# A helical minibinder against FlbT

The binder covers a helical surface of FlbT, the flagellar biosynthesis repressor of an unclassified Devosia, where nonpolar and polar side chains lie side by side.

Target sequence: MTLRITLKPREQIYIGSARVSVDSESQTRINIDGELPVVREKDYLAADKAITTARKLYLVLQRAYLNNDFDSLSDEYFRLVGMMISTQPAAHTYITAINGKLAEQKLYAALREARTLVQFDEGLVSSGEEAPQWEGF

Starting binder: DDDDDDDDDDDEDRDDEPRRSAKAAARISPLISILAEFFLKALKNDDDKDTKEKILDLYREMAALIKLFLSP

The predicted pose of the binder on its target:
């Protein structure tokens, strides 16, 4: 499968364990052939910015996706869900969506559901509302 | 006189007891217990009947998911 990505000047992307940056001051288009996981710069959460439980859940799923290895991170995921639900019971809807994707072994889709959880937790979407366009961490 | 050389306190000494090893309990049981504790807090924090039912459903779903990923 070929993934075509248009990068803004100096934008980075994350492919598996690698961070790729384009050494160009102009827009650059790349093609990626393969099955490696890809995360765009705006969707990448740095560990030092994962200060809320919702962001820590996103970070765990981001790592699981980029490493294609949820099993090694699952204990932390489950503990974080408990913490999230204990402080924000309304988050149950978003956790259910994430779990559905995990049960299907769809890590990218689970990460996208976790993005919506973060938006909810940060007041960018109310329960039952359509999420706004994502602008990045 | 040194007639106390044969002190049998060693047989009852806690050093002879099997050390309670740091054998981890199965990862599944502690996770389910921690999750139950958190979910009970969630149930106390919300009075809405439909929300409580969803939280209970989620707890059952979480337990199943834990077994799926943590069982060989």
């Amino acid at each position: 499968m070929t993934l075509r990505i248009t990068l803004k000047p100096r934008e980075q992307i994350y492919i598996g364990s690698a961070r790729v940056s384009v050494d160009s001051e102009s827009q650059t288009r790349i093609n990626i052939d393969g099955e490696l996981p890809v995360v765009r710069e705006k969707d990448y959460l740095a560990a030092d910015k994962a200060i809320t439980t919702a962001r820590k859940l996103y970070l765990v799923l981001q790592r699981a996706y980029l490493n294609n290895d949820f099993d090694s991170l699952s204990d932390e995921y489950f503990r974080l869900v408990g913490m999230m639900i204990s402080t924000q019971p309304a988050a149950h809807t978003y956790i259910t969506a994430i779990n559905g994707k995990l049960a299907e072994q769809k890590l990218y889709a689970a990460l996208r559901e976790a993005r919506t959880l973060v938006q909810f937790d940060e007041g960018l979407v109310s329960s039952g509302e359509e999420a706004p366009q994502w602008e990045g961490f | 006189d040194d007639d106390d050389d044969d002190d049998d306190d060693d047989d009852e000494d806690r050093d002879d007891e099997p050390r309670r090893s740091a054998k981890a309990a199965a990862r599944i049981s502690p996770l389910i217990s921690i999750l139950a504790e958190f979910f009970l807090k969630a149930l106390k924090n919300d009075d809405d009947k439909d929300t409580k039912e969803k939280i209970l459903d989620l707890y059952r779903e979480m337990a199943a998911l834990i077994k799926l990923f943590l069982s060989p």

All structures and binding effects here are computed predictions, not measurements. Each design is built on and compared with the reference, the best design so far. Substitutions are always in the binder, and the residues they contact belong to the target.

## Helices 2 and 3 along the target surface

Q: Binder F38, in helix 2, lies against target G82, M83 and S86, while I66, in helix 3, meets F78. Do F38Y and I66M cost any predicted binding?

A: Yes, a great deal. No reliable pose emerges, so contacts cannot explain the loss.

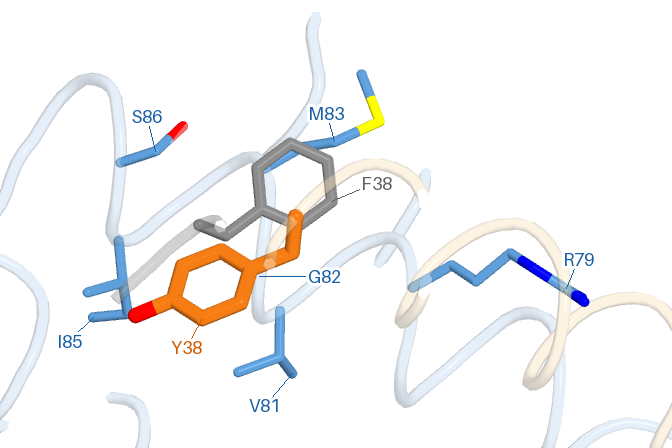
F38Y overlaid on the reference pose near G82, M83 and S86, with the old side chain gray, the new one orange and target residues blue. Only one of the repeated predictions is pictured each time, with dashes for its possible hydrogen bonds; the text goes by what most predictions agree on, which may be fewer bonds.

Q: In helix 2, L35 grazes F78 and G82, and K41 rests on S86. Are L35N and K41Y favourable for predicted binding?

A: No, strongly unfavourable. N35 hydrogen-bonds to the F78 backbone and Y41 keeps S86, but binder N45 loses its bond to the S86 backbone. Burying a polar amide beside F78 may also be costly.

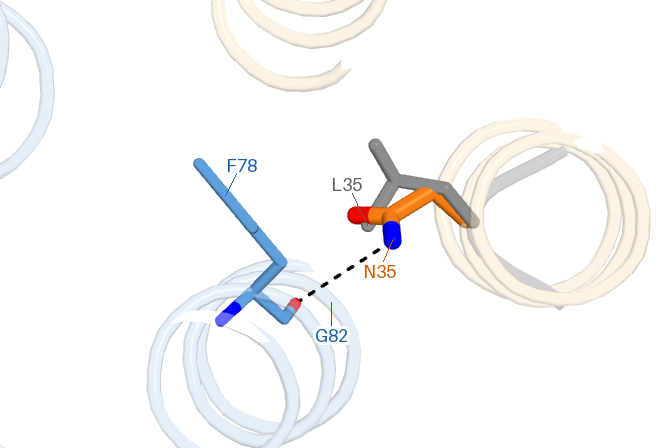
L35N beside F78 and G82.

Q: In helix 3, M62 touches F78 and V81, and F69 touches target F70 and L102. What is the predicted outcome of M62N with F69R?

A: A large reduction, with no trustworthy pose. Arginine's charge may suit those nonpolar neighbours poorly.

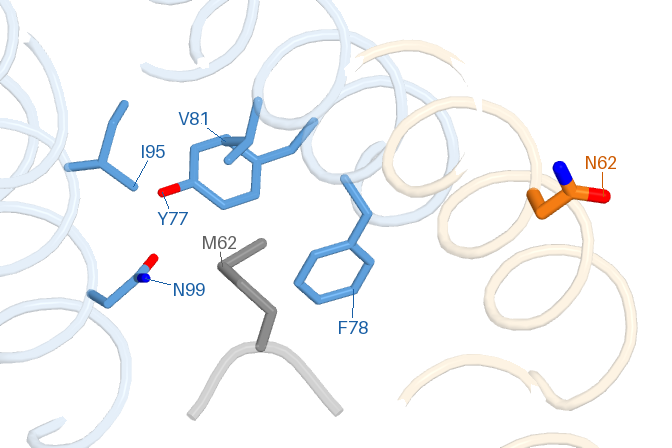
M62N overlaid on the reference pose near F78, V81 and N99.

Q: N45, in helix 2, hydrogen-bonds to the S86 backbone, and M62 sits against F78 and V81. Do N45L and M62F cost predicted binding?

A: Yes, heavily, and the binder cannot be placed with confidence. Leucine's side chain cannot form that bond, and a rigid ring may crowd position 62.

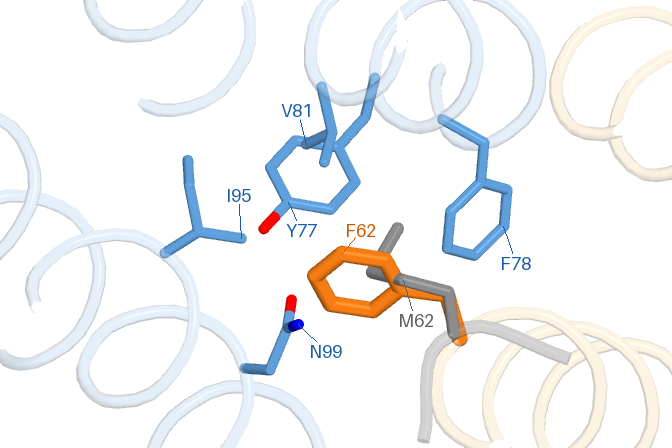
M62F overlaid on the reference pose near F78, V81 and N99.

Q: F38 covers G82, M83 and S86, while E61, in helix 3, hydrogen-bonds to N99. Are F38D and E61Q favourable for predicted binding?

A: Yes, and this design becomes the reference. D38 keeps G82 and S86. Q61 retains the N99 bond, lies against T96 and N99, and bonds to the T96 backbone, plausibly because an amide can donate hydrogen bonds as well as accept them. Binder I55 trades P89 for H92, and D46 loses its hold on P89. Neither substitution can take sole credit.

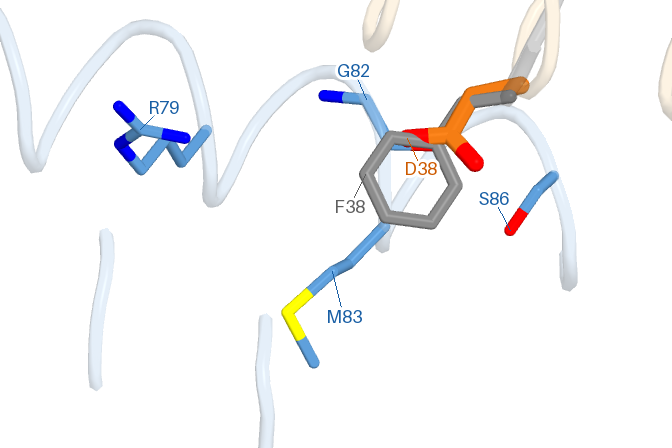
F38D near R79, G82, M83 and S86.

## Around target I85 and the neighbouring helices

Q: F39, in helix 2, rests on I85, and L65, in helix 3, on F78, N99 and A103. What is the predicted outcome of F39R with L65F?

A: A large reduction. The binder docks differently, with R39 on G82 and F65 on target F70, N99, L102 and A103. Both leave their old nonpolar partners, I85 and F78, which may explain it.

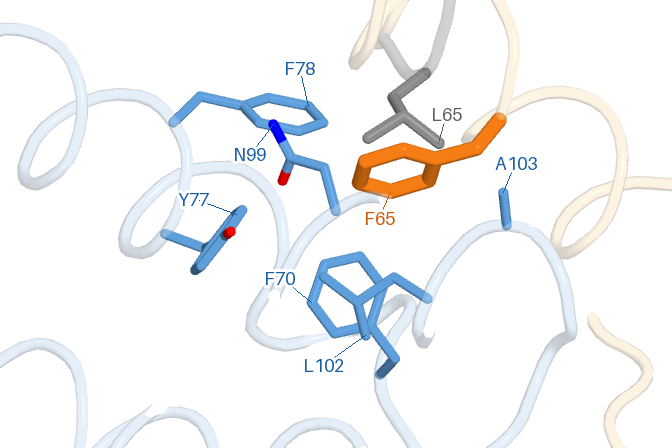
L65F among target F70, F78, N99, L102 and A103.

Q: Q61 bonds to T96 and N99, and F69 meets target F70 and L102. Do Q61R and F69H cost predicted binding?

A: Yes, severely, leaving no dependable pose. Arginine may be too long for the glutamine's bonds, and histidine too polar for its neighbours.

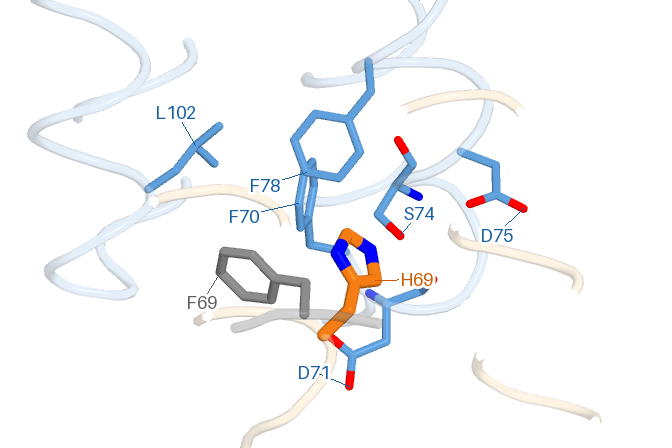
F69H overlaid on the reference pose near target F70, F78 and L102.

Q: F39 contacts I85, and I66 contacts F78. Are F39Q and I66T favourable for predicted binding?

A: No, highly unfavourable. In a different pose, Q39 has no lasting contact and T66 only brushes F78. Polar replacements probably cover these greasy residues poorly.

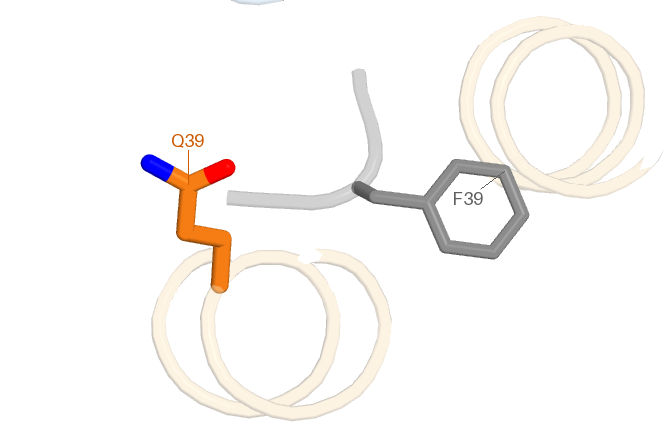
F39Q, with the old binder overlaid on the new pose.

Q: F39 lies on I85, and I55, in helix 3, on H92. What is the predicted outcome of F39I with I55S?

A: A large reduction, without a credible pose. Both side chains shrink, perhaps leaving gaps.

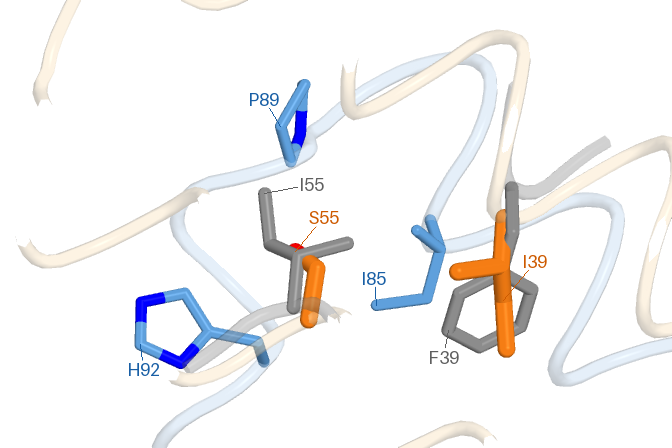
I55S and F39I near I85, P89 and H92.

Q: M62 touches F78 and V81, while its neighbour A63 has no stable target contact. Do M62T and A63V cost predicted binding?

A: No, they gain binding and enter the reference. T62 keeps F78 and hydrogen-bonds to N99, while V63 stays off the target. Binder L58 gains T96, and L65 gains L102. Threonine's methyl and hydroxyl may suit this border between nonpolar and polar surface, though V63 could help indirectly.

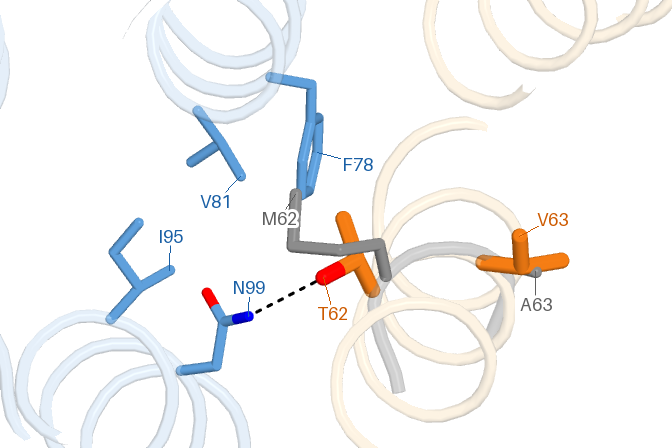
M62T and A63V, with F78, V81, I95 and N99.

Q: In helix 3, I55 meets H92, and L58 spans I85, H92, I95 and T96. Are I55S and L58T favourable for predicted binding?

A: No, very unfavourable. S55 merely skims P89 and H92. T58 keeps H92 and I95 and bonds to T96, but loses I85. Binder N45 bonds to the S86 backbone, and D46 and T51 reach P89, yet these gains apparently cannot repay the lost hydrophobic bulk.

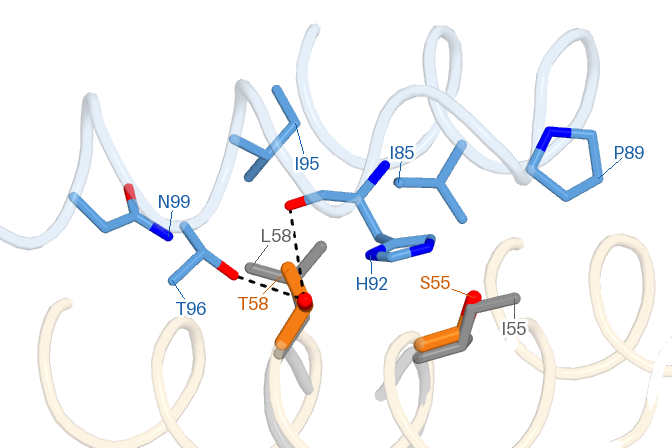
L58T and I55S near I85, H92, I95 and T96.

Q: Along helix 2, L35 grazes F78, V81 and G82, F39 covers V81 and I85, A42 meets I85 and P89, and N45 brushes S86. What is the predicted outcome of L35R, F39Y, A42F and N45V?

A: A large reduction, with a shifted pose. R35 reaches R79, Y39 makes only glancing contacts, F42 lies on G82, I85 and S86, and V45 sits clear. Binder L31 and D38 lose contacts, although helix 3 gains bonds to H92 and T96. Extra bulk may be levering helix 2 away.

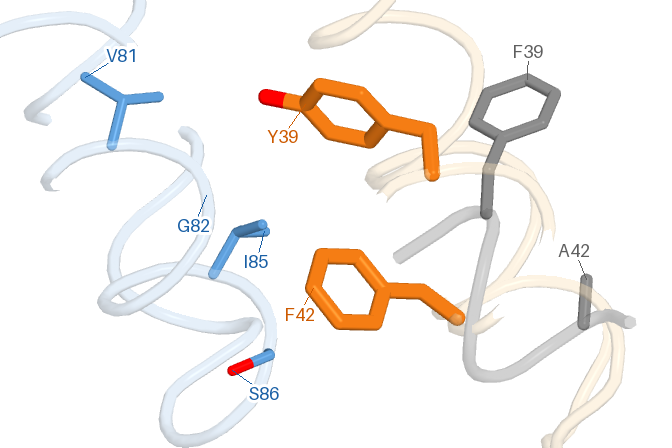
A42F and F39Y near G82, I85 and S86, with the old binder overlaid on the new pose.

Q: L35 skims F78, V81 and G82, I55 meets H92, Q61 bonds to T96 and N99, and F69 touches target F70 and L102. Do L35Y, I55Y, Q61H and F69H cost predicted binding?

A: Yes, a great deal. With no convincing pose, the cause cannot be traced.

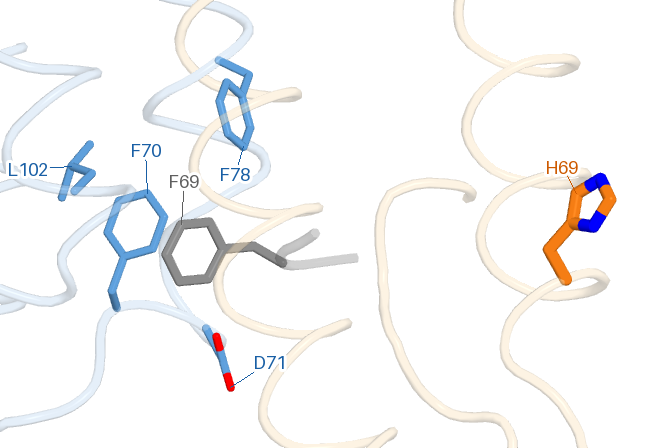
F69H overlaid on the reference pose near target F70, F78 and L102.

## From target S74 to P89 and beyond

Q: L31, in helix 2, touches F78. N45 brushes S86, loop residue D46 brushes P89, and L70, in helix 3, grazes S74 and D75. Are L31A, N45K, D46V and L70F favourable for predicted binding?

A: Yes, and all enter the reference. A31 leaves the target, but binder F70 covers S74, D75 and F78. K45 bonds to the S86 backbone and joins V46 against P89. Binder R27 gains a bond to S74, while L65 and F69 lose L102. Fuller coverage at both ends of the site is a plausible shared cause.

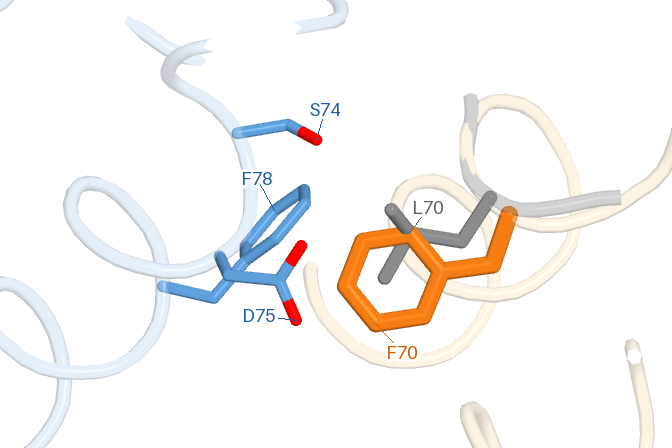
L70F beside S74, D75 and F78.

Q: F39 rests on I85, and K54, in helix 3, on H92. What is the predicted outcome of F39H with K54N?

A: A reduction. Both residues keep their partners, so the contacts do not explain it. Histidine may be too polar for I85.

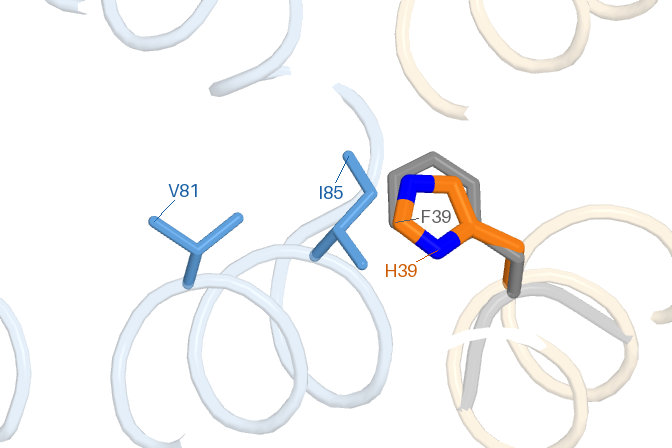
F39H beside V81 and I85.

Q: R27, in helix 2, bonds to S74 and forms a salt bridge with D75, and Q61 bonds to T96 and N99. L65 covers F78, N99 and A103, and binder F70 covers S74, D75 and F78. Do R27P, Q61E, L65A and F70L cost predicted binding?

A: Yes, binding is lost. P27 disengages, E61 just grazes T96, A65 keeps only F78, and L70 merely brushes D75. Binder F69 reaches S74 and F78, but probably cannot replace the missing bonds and packing.

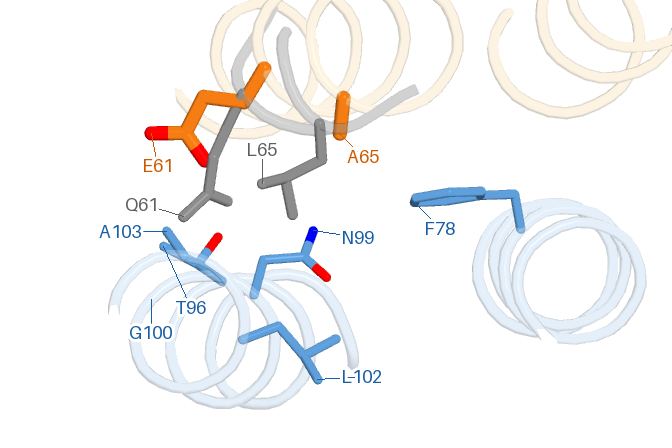
L65A and Q61E near F78, T96, N99 and A103.

Q: R27 engages S74 and D75, F39 meets I85, A42 meets I85 and P89, and I66 meets F78. Are R27H, F39Y, A42L and I66V favourable for predicted binding?

A: No, strongly unfavourable. The pose changes: H27 detaches, Y39 skims V81 and G82, L42 moves to G82, and V66 keeps F78. Again, bulk at 39 and 42 may displace helix 2.

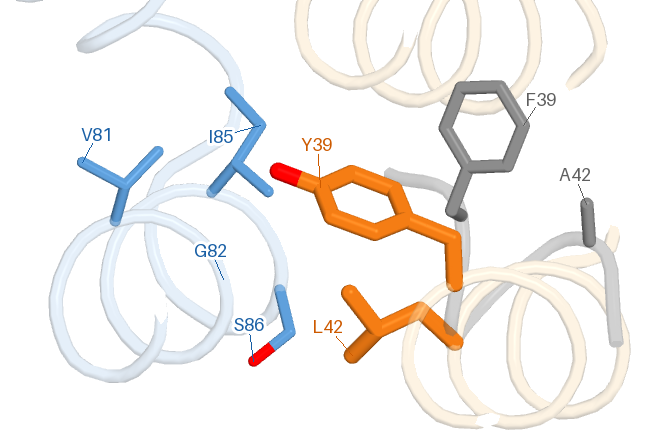
A42L and F39Y near V81, G82 and I85, with the old binder overlaid on the new pose.

Q: D38 lies on G82 and S86, while K45 bonds to the S86 backbone and touches P89. What is the predicted outcome of D38N with K45V?

A: No meaningful shift, so the reference stands. N38 keeps the same partners, V45 only grazes P89, and binder L58 loses I85. The lysine's bond appears dispensable here.

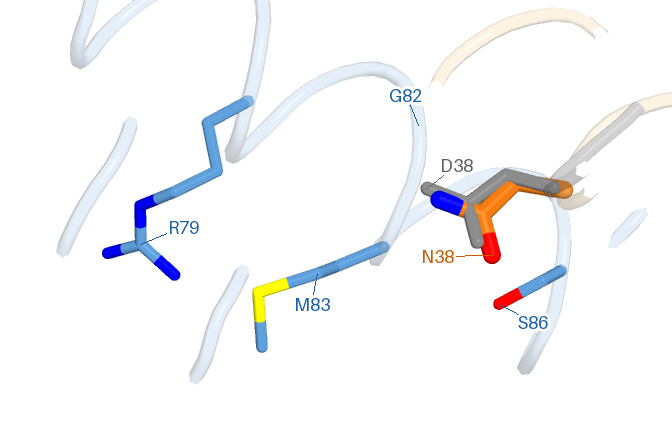
D38N near R79, G82, M83 and S86.

Q: D38 touches G82 and S86, and K41 touches S86. Do D38Y and K41A cost predicted binding?

A: No, binding holds, and the reference is unchanged. Y38 adds M83, while A41 scarcely reaches S86. Tolerance of tyrosine casts suspicion on I66M in the first design, although the surrounding sequence differed.

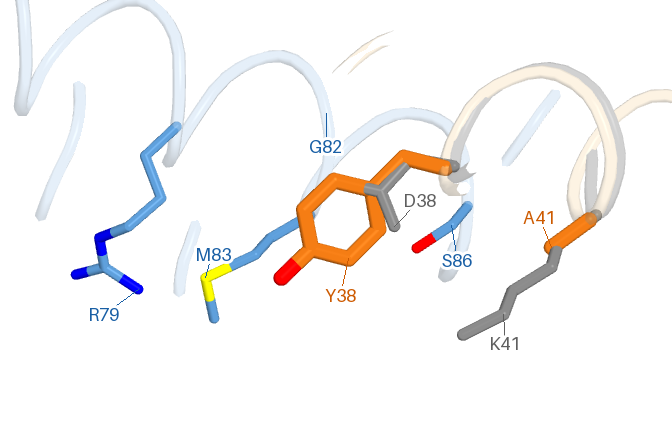
D38Y and K41A near G82, M83 and S86.

## The whole interface

The best design carries L31A, F38D, N45K, D46V, E61Q, M62T, A63V and L70F. It is predicted to bind far better than the start, with a confidently modelled interface.

Final binder: DDDDDDDDDDDEDRDDEPRRSAKAAARISPAISILAEDFLKALKKVDDKDTKEKILDLYRQTVALIKLFFSP

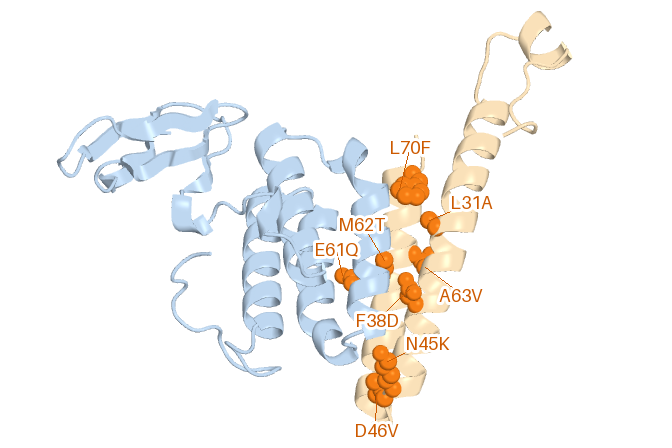
The final complex, with the target pale blue, the binder pale orange and side chains that differ from the start as orange spheres.

Because substitutions came in groups, preferences at single positions are inferences. The predictions favour hydrophobic cover for target I85, from binder F39, L58 and a small A42, and for target F78, from L65, I66 and binder F70. They also favour I55 against H92, V46 against P89, and F69 against target F70.

Polar groups appear most useful where they have partners: binder Q61 with T96 and N99, T62 with N99, and R27 with S74 and D75. Binder positions 38, 41 and 45 look more forgiving. The predictions argue against replacing F39 or F69, enlarging A42, placing a ring at 62, or trading the hydrophobic bulk of I55 and L58 for small polar side chains.